# Mutations in the CDR2 of a Nanobody Modelled on a DUF1797 Family Protein

## The two chains and the site

Target, a DUF1797 family protein from Bacillus (possibly one domain of it): MSLDHMRTMLTTIQEYPNCEISLTFNDDDQQPVLYVCYKENLFEVIHARTQAVDTFYTIESTIKAIDKELNSNLQKNL

Starting design, a nanobody of 113 residues: QVQLVESGGGLVQPGRSLRLSCAASGYTLSNAVVAWYRQAPGKQRELVASIYSRIAQIYADSVKGRFTISRDNGKNTVYLQMNSLKPEDTAVYYCNVVEGNYWGQGTQVTVSS

Co-folded model of the target and the binder:
């Protein structure tokens, strides 16, 4: 998945405040890992398994958080 | 020449399922960002779902958990599986390829008892 697609997805959900739409990231078995939405001028990154929520102000910090979590899950599946 | 043809719409009772298809010719969908939009009479067109990759999709909150977007690269086709349909889902559903801003003609979905 390209960096440009990641930015486009986050820009898109930013246009729908109050989490009216949400982004889903899945693992290779199509199980949800993260949900991302936008409300109160923040991106919310929701961990699917634990329901823990992290918040970020910028697209760049949100991308870093998503990448970290997705790479961590790939390592666990080794 | 790019063409997108939607199919699979129809009249169904609440609680039933439909699968919409968007078949493309003249454009390869495998790496494209493809979206489903819907428009009900008297309302603005709204995003329903989009697929960015095999692991990344967007869903409207109103359809999350009920609708699933997927892609079959062998058939150059994107699907919208619509489960647990409600009267509020009644609309014309449009397929859109974001990069070229290509649109299909739409397929009608009517959910009524």
């Amino acid at each position: 998945m390209s960096l440009d697609h990641m930015r486009t997805m986050l820009t898109t959900i930013q246009e729908y405040p109050n989490c009216e739409i949400s982004l889903t990231f899945n693992d290779d078995d199509q199980q949800p890992v993260l949900y991302v939405c936008y409300k109160e001028n923040l991106f919310e990154v929701i961990h699917a398994r634990t329901q823990a929520v992290d918040t970020f102000y910028t697209i760049e910090s949100t991308i870093k958080a998503i990448d970290k979590e997705l790479n961590s899950n790939l390592q666990k599946n080794l | 020449q790019v063409q997108l043809v939607e199919s699979g719409g129809g009249l169904v009772q609440p609680g039933r399922s439909l699968r919409l298809s968007c078949a493309a010719s003249g454009y390869t969908l495998s790496n494209a960002v493809v979206a489903w939009y819907r428009q009900a009479p008297g309302k603005q067109r709204e995003l329903v779902a989009s697929i960015y990759s095999r692991i990344a999709q967007i869903y409207a909150d109103s359809v999350k958990g009920r609708f699933t977007i997927s892609r079959d690269n062998g058939k150059n086709t994107v699907y919208l599986q619509m489960n647990s349909l409600k009267p509020e889902d009644t609309a014309v559903y449009y397929c859109n390829v974001v990069e070229g801003n290509y649109w299909g003609q739409g397929t009608q979905v009517t959910v009524s008892s």

Residues were numbered sequentially along each chain as shown. Structures and outcomes alike were computed, not measured: the effect of each mutation was read from how favourably a structure prediction model rated the resulting interface.

The site on the target combined a strand with a neighbouring helix. The strand ran from Ile21 to Asn26 and led into an acidic loop containing Asp27 and Asp28. The helix offered His5, Thr8, Met9, Thr12 and Ile13, and Met1 lay close by. In the starting nanobody, CDR2 lay along this strand. Binder residues Ile55, Gln57, Tyr59 and Asp61 formed backbone-to-backbone hydrogen bonds with target residues Asn26, Thr24, Ser22 and Glu20. Between them, Ala56 and Ile58 faced the hydrophobic surface of Met9, Leu23 and Phe25. Tyr52 lay against the helix, and Arg54 formed a salt bridge with Asp28.

## The strand-pairing edge of CDR2

The first mutant, built on the starting design, carried histidine in place of Ile55 and phenylalanine in place of Tyr59. Ile55 paired through its backbone with the target's Asn26 and also rested its side chain there, while Tyr59 paired through its backbone with Ser22. The double mutant outperformed the starting design in silico and became the template. Both backbone pairings survived. His55 now lay against Asp27 and hydrogen-bonded to Asp28, although the salt bridge from Arg54 to Asp28 was no longer seen. A polar histidine probably suited this acidic loop better than isoleucine did, but the two mutations were not separated.

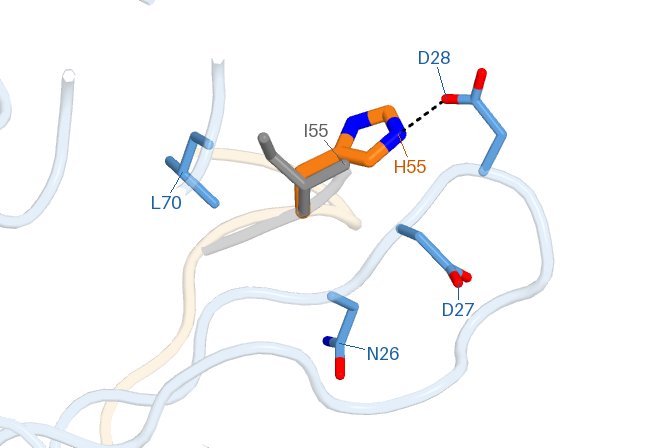
Close-up of histidine in place of Ile55, with the target's Asn26, Asp27, Asp28 and Leu70 drawn; the old side chain is gray, the new one orange and the target's residues blue. Each close-up shows one of several predicted models, with close polar atoms joined by dashes; a bond that most other predictions lack is treated as absent in the text.

## Tyr52, Arg54 and their neighbours in CDR2

Another mutant combined arginine in place of Tyr52 with valine in place of Gln57. In the template, Tyr52 lay against the target's Met1, His5 and Met9, and Gln57 paired through its backbone with Thr24. Computed binding went down sharply, and the template was kept. Arg52 touched the same three residues and even gained a hydrogen bond to His5, while Val57 kept the backbone pairing. Ile58, however, lost its contacts with Thr12 and Ile13. A positive charge beside two methionines was a plausible cost, though the contacts alone did not account for so large a drop.

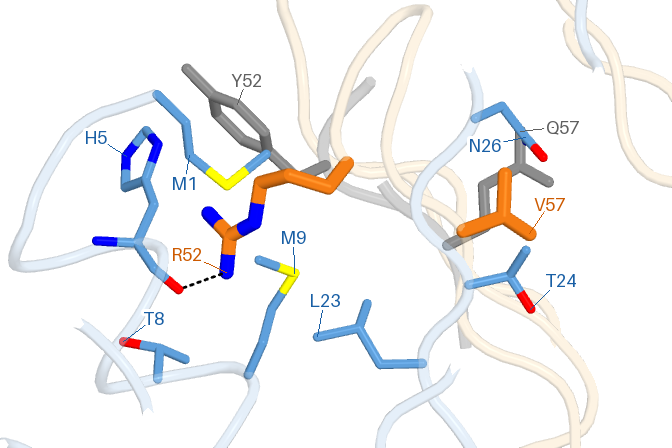
Close-up of arginine in place of Tyr52 and valine in place of Gln57, with the target's Met1, His5, Thr8, Met9, Leu23, Thr24 and Asn26 drawn.

Next, glutamate in place of Arg54 was paired with glycine in place of Ala56. The backbone of Arg54 hydrogen-bonded to the target's Asn26 and Gln30, and its side chain reached Gln30 and the backbone of Asp28. Ala56 sat against Phe25. The pair was predicted to destabilize the complex strongly, so the template stood. Glu54 retained only the backbone bond to Gln30, and Gly56 made no more than slight contacts. Repulsion between glutamate and the target's aspartates was the likeliest contributor, but the share of each mutation remained unknown.

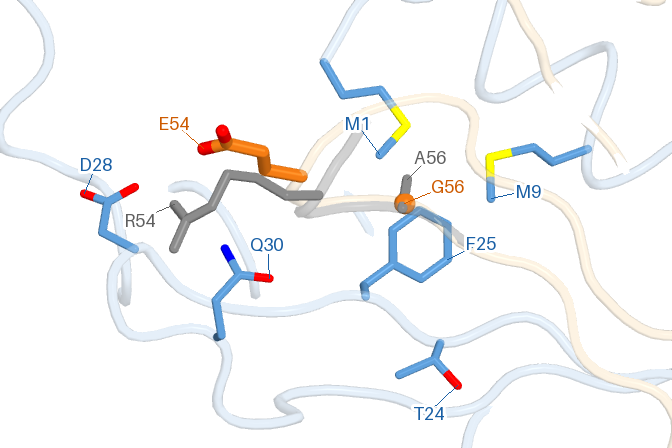
Close-up of glutamate in place of Arg54 and glycine in place of Ala56, with the target's Met1, Met9, Thr24, Phe25, Asp28 and Gln30 drawn.

The same arginine was then changed to asparagine, together with asparagine in place of Gln57. The template contacts at stake were those just described for Arg54, plus the backbone pairing of Gln57 with Thr24. This mutant, too, underperformed the template in silico by a wide margin, and it was not carried forward. Asn57 preserved its pairing, whereas Asn54 kept only the backbone bond to Gln30. Asparagine is shorter than arginine and uncharged, which would explain the missing side-chain contacts at position 54.

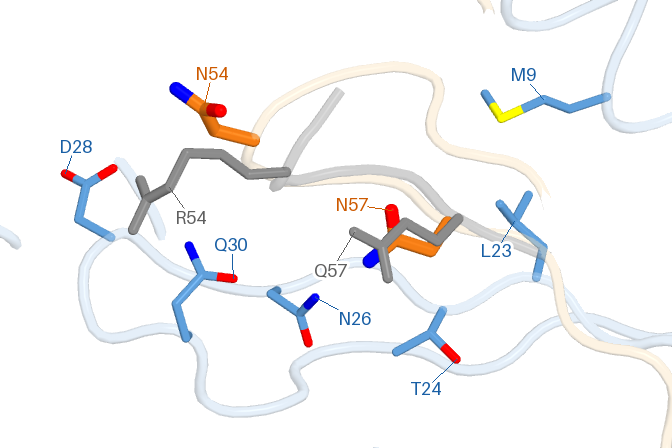
Close-up of asparagine in place of both Arg54 and Gln57, with the target's Met9, Leu23, Thr24, Asn26, Asp28 and Gln30 drawn.

A single mutation placed aspartate at position 52, where the template's Tyr52 covered Met1, His5 and Met9. Computed binding went down, and the template remained in place. Asp52 still touched His5 and Met9 but lost Met1, and several hydrogen bonds of the neighbouring Arg54 disappeared as well. Small and negatively charged, aspartate could not replace the broad aromatic surface that tyrosine laid over the methionines.

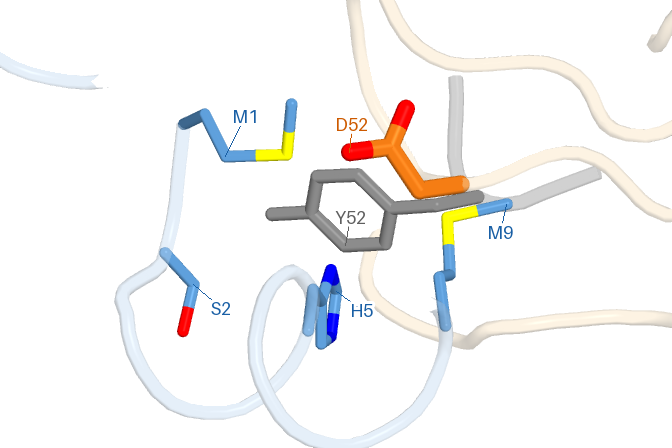
Close-up of aspartate in place of Tyr52, with the target's Met1, Ser2, His5 and Met9 drawn.

Glutamate in place of Gln57 was tested alongside valine in place of Ile58. Gln57 contributed its backbone pairing with Thr24, and Ile58 filled a hydrophobic pocket formed by the target's Met9, Thr12, Ile13, Ile21 and Leu23. The mutant was predicted to destabilize the complex, and the template was retained. Glu57 paired as before, but Val58 no longer reached Thr12 or Ile13. Valine's smaller side chain probably filled the pocket less well, although a contribution from Glu57 could not be excluded.

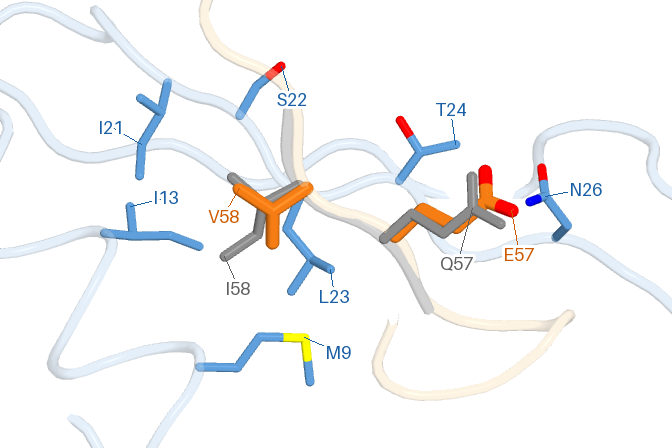
Close-up of valine in place of Ile58 and glutamate in place of Gln57, with the target's Met9, Ile13, Ile21, Ser22, Leu23, Thr24 and Asn26 drawn.

In a further double mutant, serine replaced Phe59 and tyrosine replaced Glu99 in CDR3. Phe59 was paired through its backbone with the target's Ser22, while Glu99 made only slight contact with His5 and Thr8. The mutant underperformed in silico, leaving the template unchanged. Ser59 kept the pairing, Tyr99 gained a hydrogen bond to Thr8, and the salt bridge from Arg54 to Asp28 returned. Against these gains, Asn31 and Leu47 lost their backbone hydrogen bonds to His5 and Tyr16. The contacts did not show which mutation was responsible.

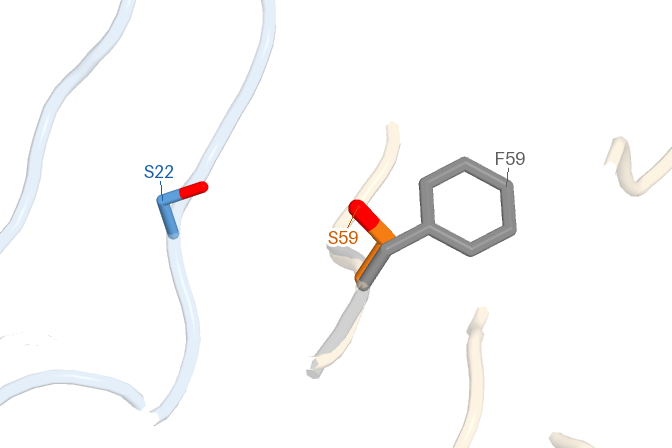
Close-up of serine in place of Phe59, with the target's Ser22 drawn.

Glutamine in place of Arg54 was examined alone, against the same set of bonds to Asn26, Asp28 and Gln30. The change was predicted to destabilize the complex, and the arginine stayed in the template. Gln54 made only slight contact with Asn26 and Gln30. Because nothing else was altered, the loss could be assigned to this position: glutamine is polar but shorter than arginine and carries no charge to offer the acidic loop.

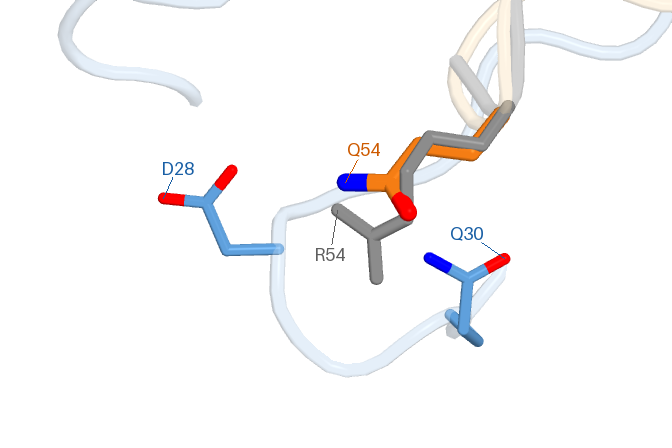
Close-up of glutamine in place of Arg54, with the target's Asp28 and Gln30 drawn.

Glycine in place of Ser50 was combined with leucine in place of Tyr52. Ser50 made only slight contact with the target's Met9, and Tyr52 held its place over Met1, His5 and Met9. Computed binding was essentially unchanged, and the template was kept. Gly50 made no lasting contact, while Leu52 lay against Met1, Met9 and Leu23 but left His5. Leucine, being hydrophobic, was presumably at ease beside the methionines.

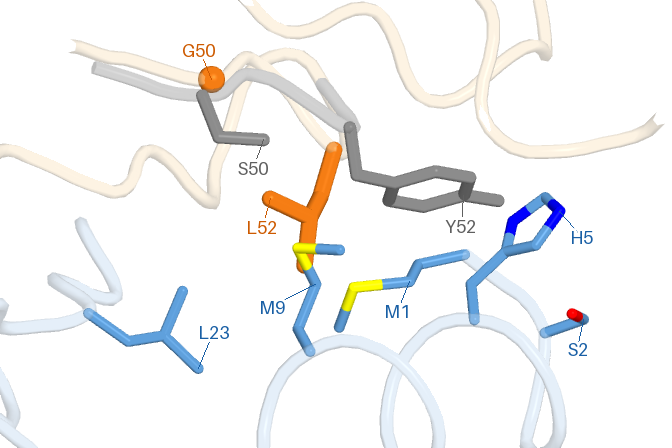
Close-up of leucine in place of Tyr52 and glycine in place of Ser50, with the target's Met1, Ser2, His5, Met9 and Leu23 drawn.

## CDR1 and the hydrophobic patch

One mutant joined proline in place of Val33, in CDR1, with tyrosine in place of Ala56. Val33 touched the target's His5, Thr8 and Met9, and the small Ala56 touched only Phe25. The pair was predicted to stabilize the complex and became the new template. Pro33 kept only the contact with His5, but Tyr56 spread across Met1, Met6, Met9, Leu23, Phe25 and Leu70. The salt bridge between Arg54 and Asp28 also reappeared. The larger aromatic side chain probably covered hydrophobic surface that alanine had left open, though the effect of Pro33 was not isolated.

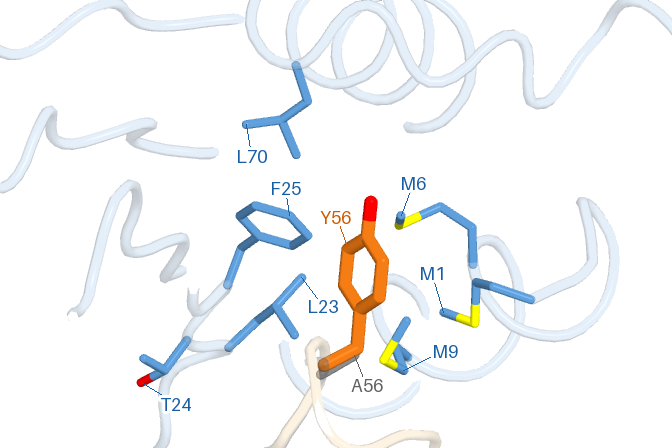
Close-up of tyrosine in place of Ala56, with the target's Met1, Met6, Met9, Leu23, Thr24, Phe25 and Leu70 drawn.

On this template, phenylalanine replaced Tyr56 and lysine replaced Ile58. Tyr56 made the broad contacts just listed, and Ile58 lay among Met9, Thr12, Ile21 and Leu23. Computed binding fell steeply, and the template was unchanged. The model no longer placed the nanobody reliably, so no new contacts could be read. Lysine's charge was poorly matched to a hydrophobic pocket and may have been the main fault; the effect of Phe56 alone stayed open.

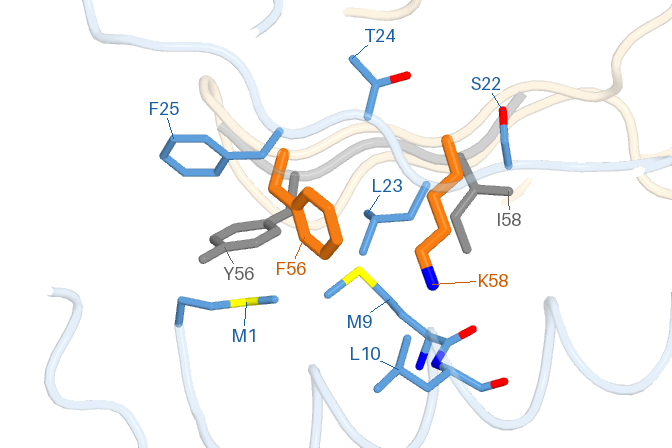
Close-up of phenylalanine in place of Tyr56 and lysine in place of Ile58, laid onto the earlier design's pose, with the target's Met1, Met9, Leu10, Ser22, Leu23, Thr24 and Phe25 drawn.

A different mutant returned isoleucine to position 55 and put asparagine in place of Val98 in CDR3. His55 lay against Phe25 and Asp27, paired with the backbone of Asn26 and hydrogen-bonded to Asp28; Val98 touched Thr8 only slightly. The mutant was far inferior to the template in silico, which was therefore kept. Once more the predicted placement was too uncertain to yield contacts. Losing histidine's polar interaction with the acidic loop would fit the result, but Asn98 clouded the comparison.

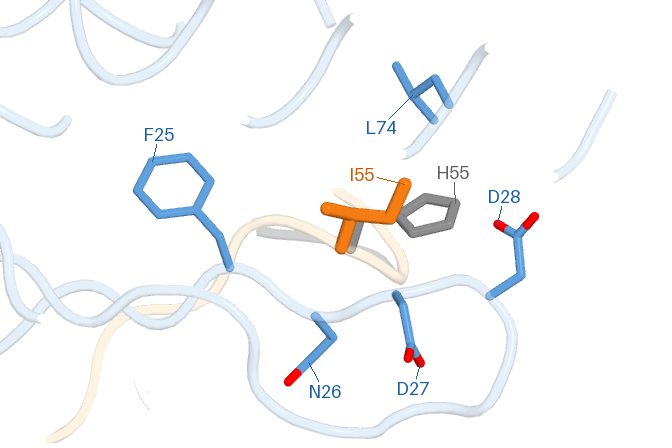
Close-up of isoleucine in place of His55, with the target's Phe25, Asn26, Asp27, Asp28 and Leu74 drawn.

## Position 57 and the CDR3 contact with His5

Phenylalanine in place of Gln57 was introduced by itself. Gln57 held the backbone pairing with Thr24, with no steady side-chain contact in the template. Computed binding went up, and the mutant became the template. Phe57 preserved the pairing and laid its side chain against Asn26, while Tyr56 lost Leu70 and Ile58 lost Leu23. The added contact from a larger, aromatic side chain offered a reasonable explanation for the gain.

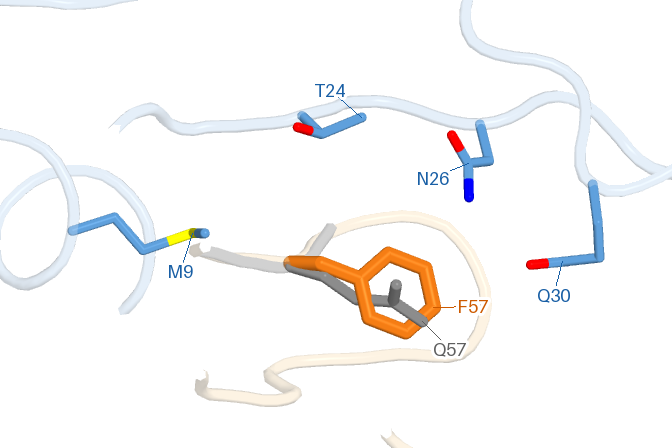
Close-up of phenylalanine in place of Gln57, with the target's Met9, Thr24, Asn26 and Gln30 drawn.

Aspartate in place of Glu99 was also a single mutation. Glu99 was hydrogen-bonded to the target's His5. The mutant matched the template in silico and did not replace it. Asp99 kept the hydrogen bond and lay a little more fully against His5. The two side chains carry the same charge and differ little in length, which agrees with the small effect.

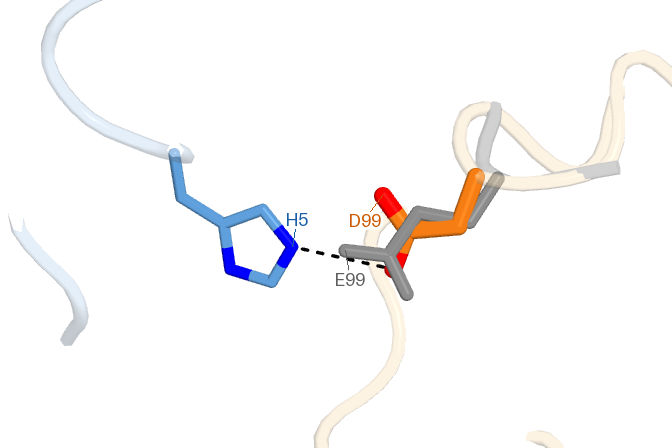
Close-up of aspartate in place of Glu99, with the target's His5 drawn.

## CDR1, the acidic loop and the helix

Tyrosine in place of Pro33 was joined by threonine in place of Phe59. Pro33 touched His5, and Phe59 maintained its backbone pairing with Ser22. The double mutant was predicted to destabilize the complex severely, so the template persisted. Thr59 still paired with Ser22. Tyr33 moved to Thr8 and Met9, and Arg54 lost both its salt bridge with Asp28 and its backbone bond to Gln30. The bulk of Tyr33 may have disturbed its surroundings, but the two mutations could not be told apart.

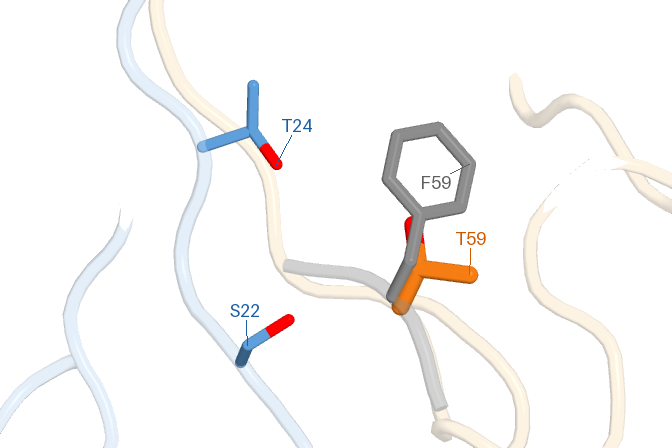
Close-up of threonine in place of Phe59, with the target's Ser22 and Thr24 drawn.

Methionine in place of Arg54 was paired with glycine in place of Phe57. Arg54 supplied the salt bridge with Asp28 and a backbone bond to Gln30; Phe57 supplied its pairing with Thr24 and its contact with Asn26. Computed binding went down, and neither mutation was adopted. Both backbone interactions remained, but the salt bridge and the contact with Asn26 were gone. Methionine has no charge with which to answer Asp28, and the loss of the Phe57 side chain may have added to the deficit.

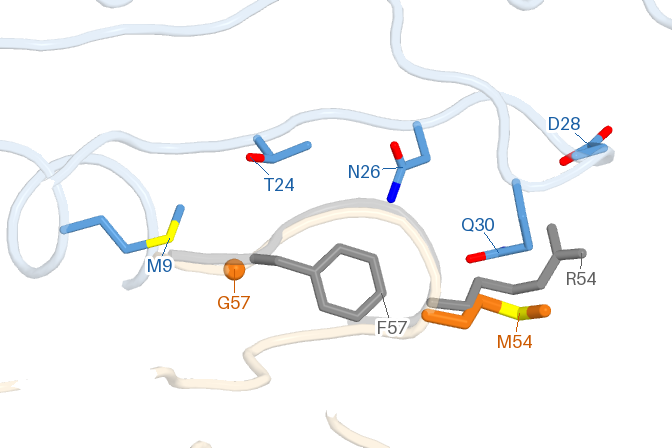
Close-up of glycine in place of Phe57 and methionine in place of Arg54, with the target's Met9, Thr24, Asn26, Asp28 and Gln30 drawn.

Asparagine in place of Tyr52 was combined with aspartate in place of Glu99. Tyr52 covered the target's His5, Thr8 and Met9, and Glu99 was hydrogen-bonded to His5. The mutant underperformed the template in silico by a large margin and was set aside. Asp99 kept its bond, whereas Asn52 touched Met1 and Met9 but lost His5 and Thr8. Since aspartate at position 99 had been nearly neutral alone on this same template, most of the drop pointed to Asn52, a small polar residue where an aromatic one had been.

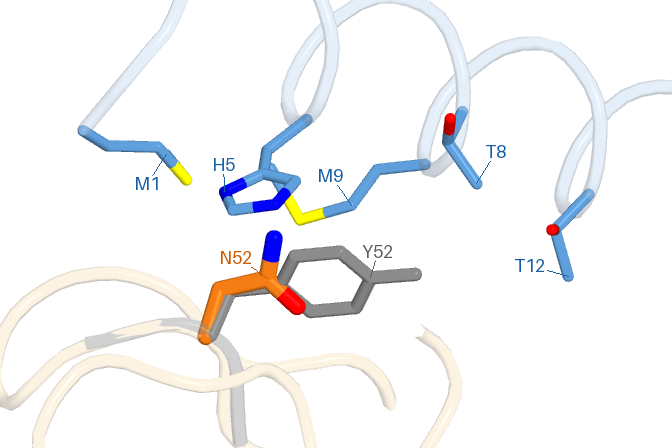
Close-up of asparagine in place of Tyr52, with the target's Met1, His5, Thr8, Met9 and Thr12 drawn.

## The best design and what the site favours

The best design overall was the template with Phe57. It differed from the starting nanobody by Pro33, His55, Tyr56, Phe57 and Phe59, and its computed binding was far better.

Final design: QVQLVESGGGLVQPGRSLRLSCAASGYTLSNAPVAWYRQAPGKQRELVASIYSRHYFIFADSVKGRFTISRDNGKNTVYLQMNSLKPEDTAVYYCNVVEGNYWGQGTQVTVSS

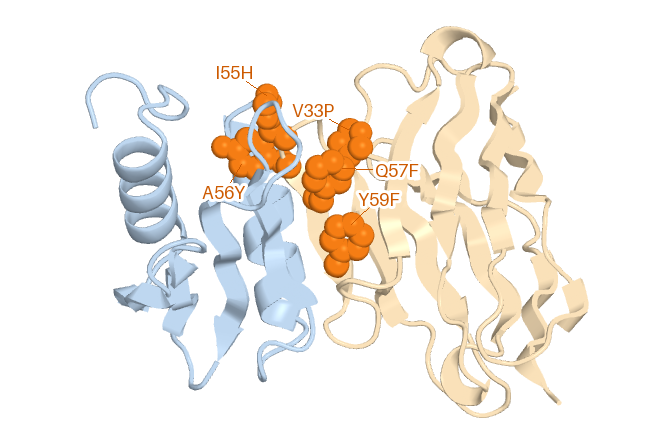
The whole final complex, with the target in pale blue, the binder in pale orange and the side chains that differ from the start shown as orange spheres.

The predictions favoured a CDR2 that paired with the target's strand and carried different chemistry at each end. Near the acidic loop they favoured arginine at position 54: glutamate, asparagine, glutamine and methionine all lowered computed binding, and glutamine did so alone. Histidine at position 55 appeared to suit the same loop, although it was only ever exchanged together with another residue.

Over the helix and the hydrophobic patch, the predictions favoured greasy or aromatic side chains. Position 52 accepted tyrosine or, in a double mutant, leucine, while aspartate, asparagine and arginine fared worse. A large aromatic residue at position 56 and isoleucine at position 58 looked favourable, with lysine and even the smaller valine at 58 appearing only in weaker pairs.

At position 57, phenylalanine helped by itself. The backbone pairing there survived every substitution whose contacts could be read, so pairing alone did not secure a good result. An acidic residue at position 99 suited His5, with glutamate and aspartate nearly equivalent. The evidence was thinner for proline at 33 and phenylalanine at 59, which were never tested separately. For a new binder to this site, the predictions therefore favour keeping positive charge by the aspartates and hydrophobic bulk over the methionines, and avoiding negative charge at position 54 and charged or small polar residues at position 52.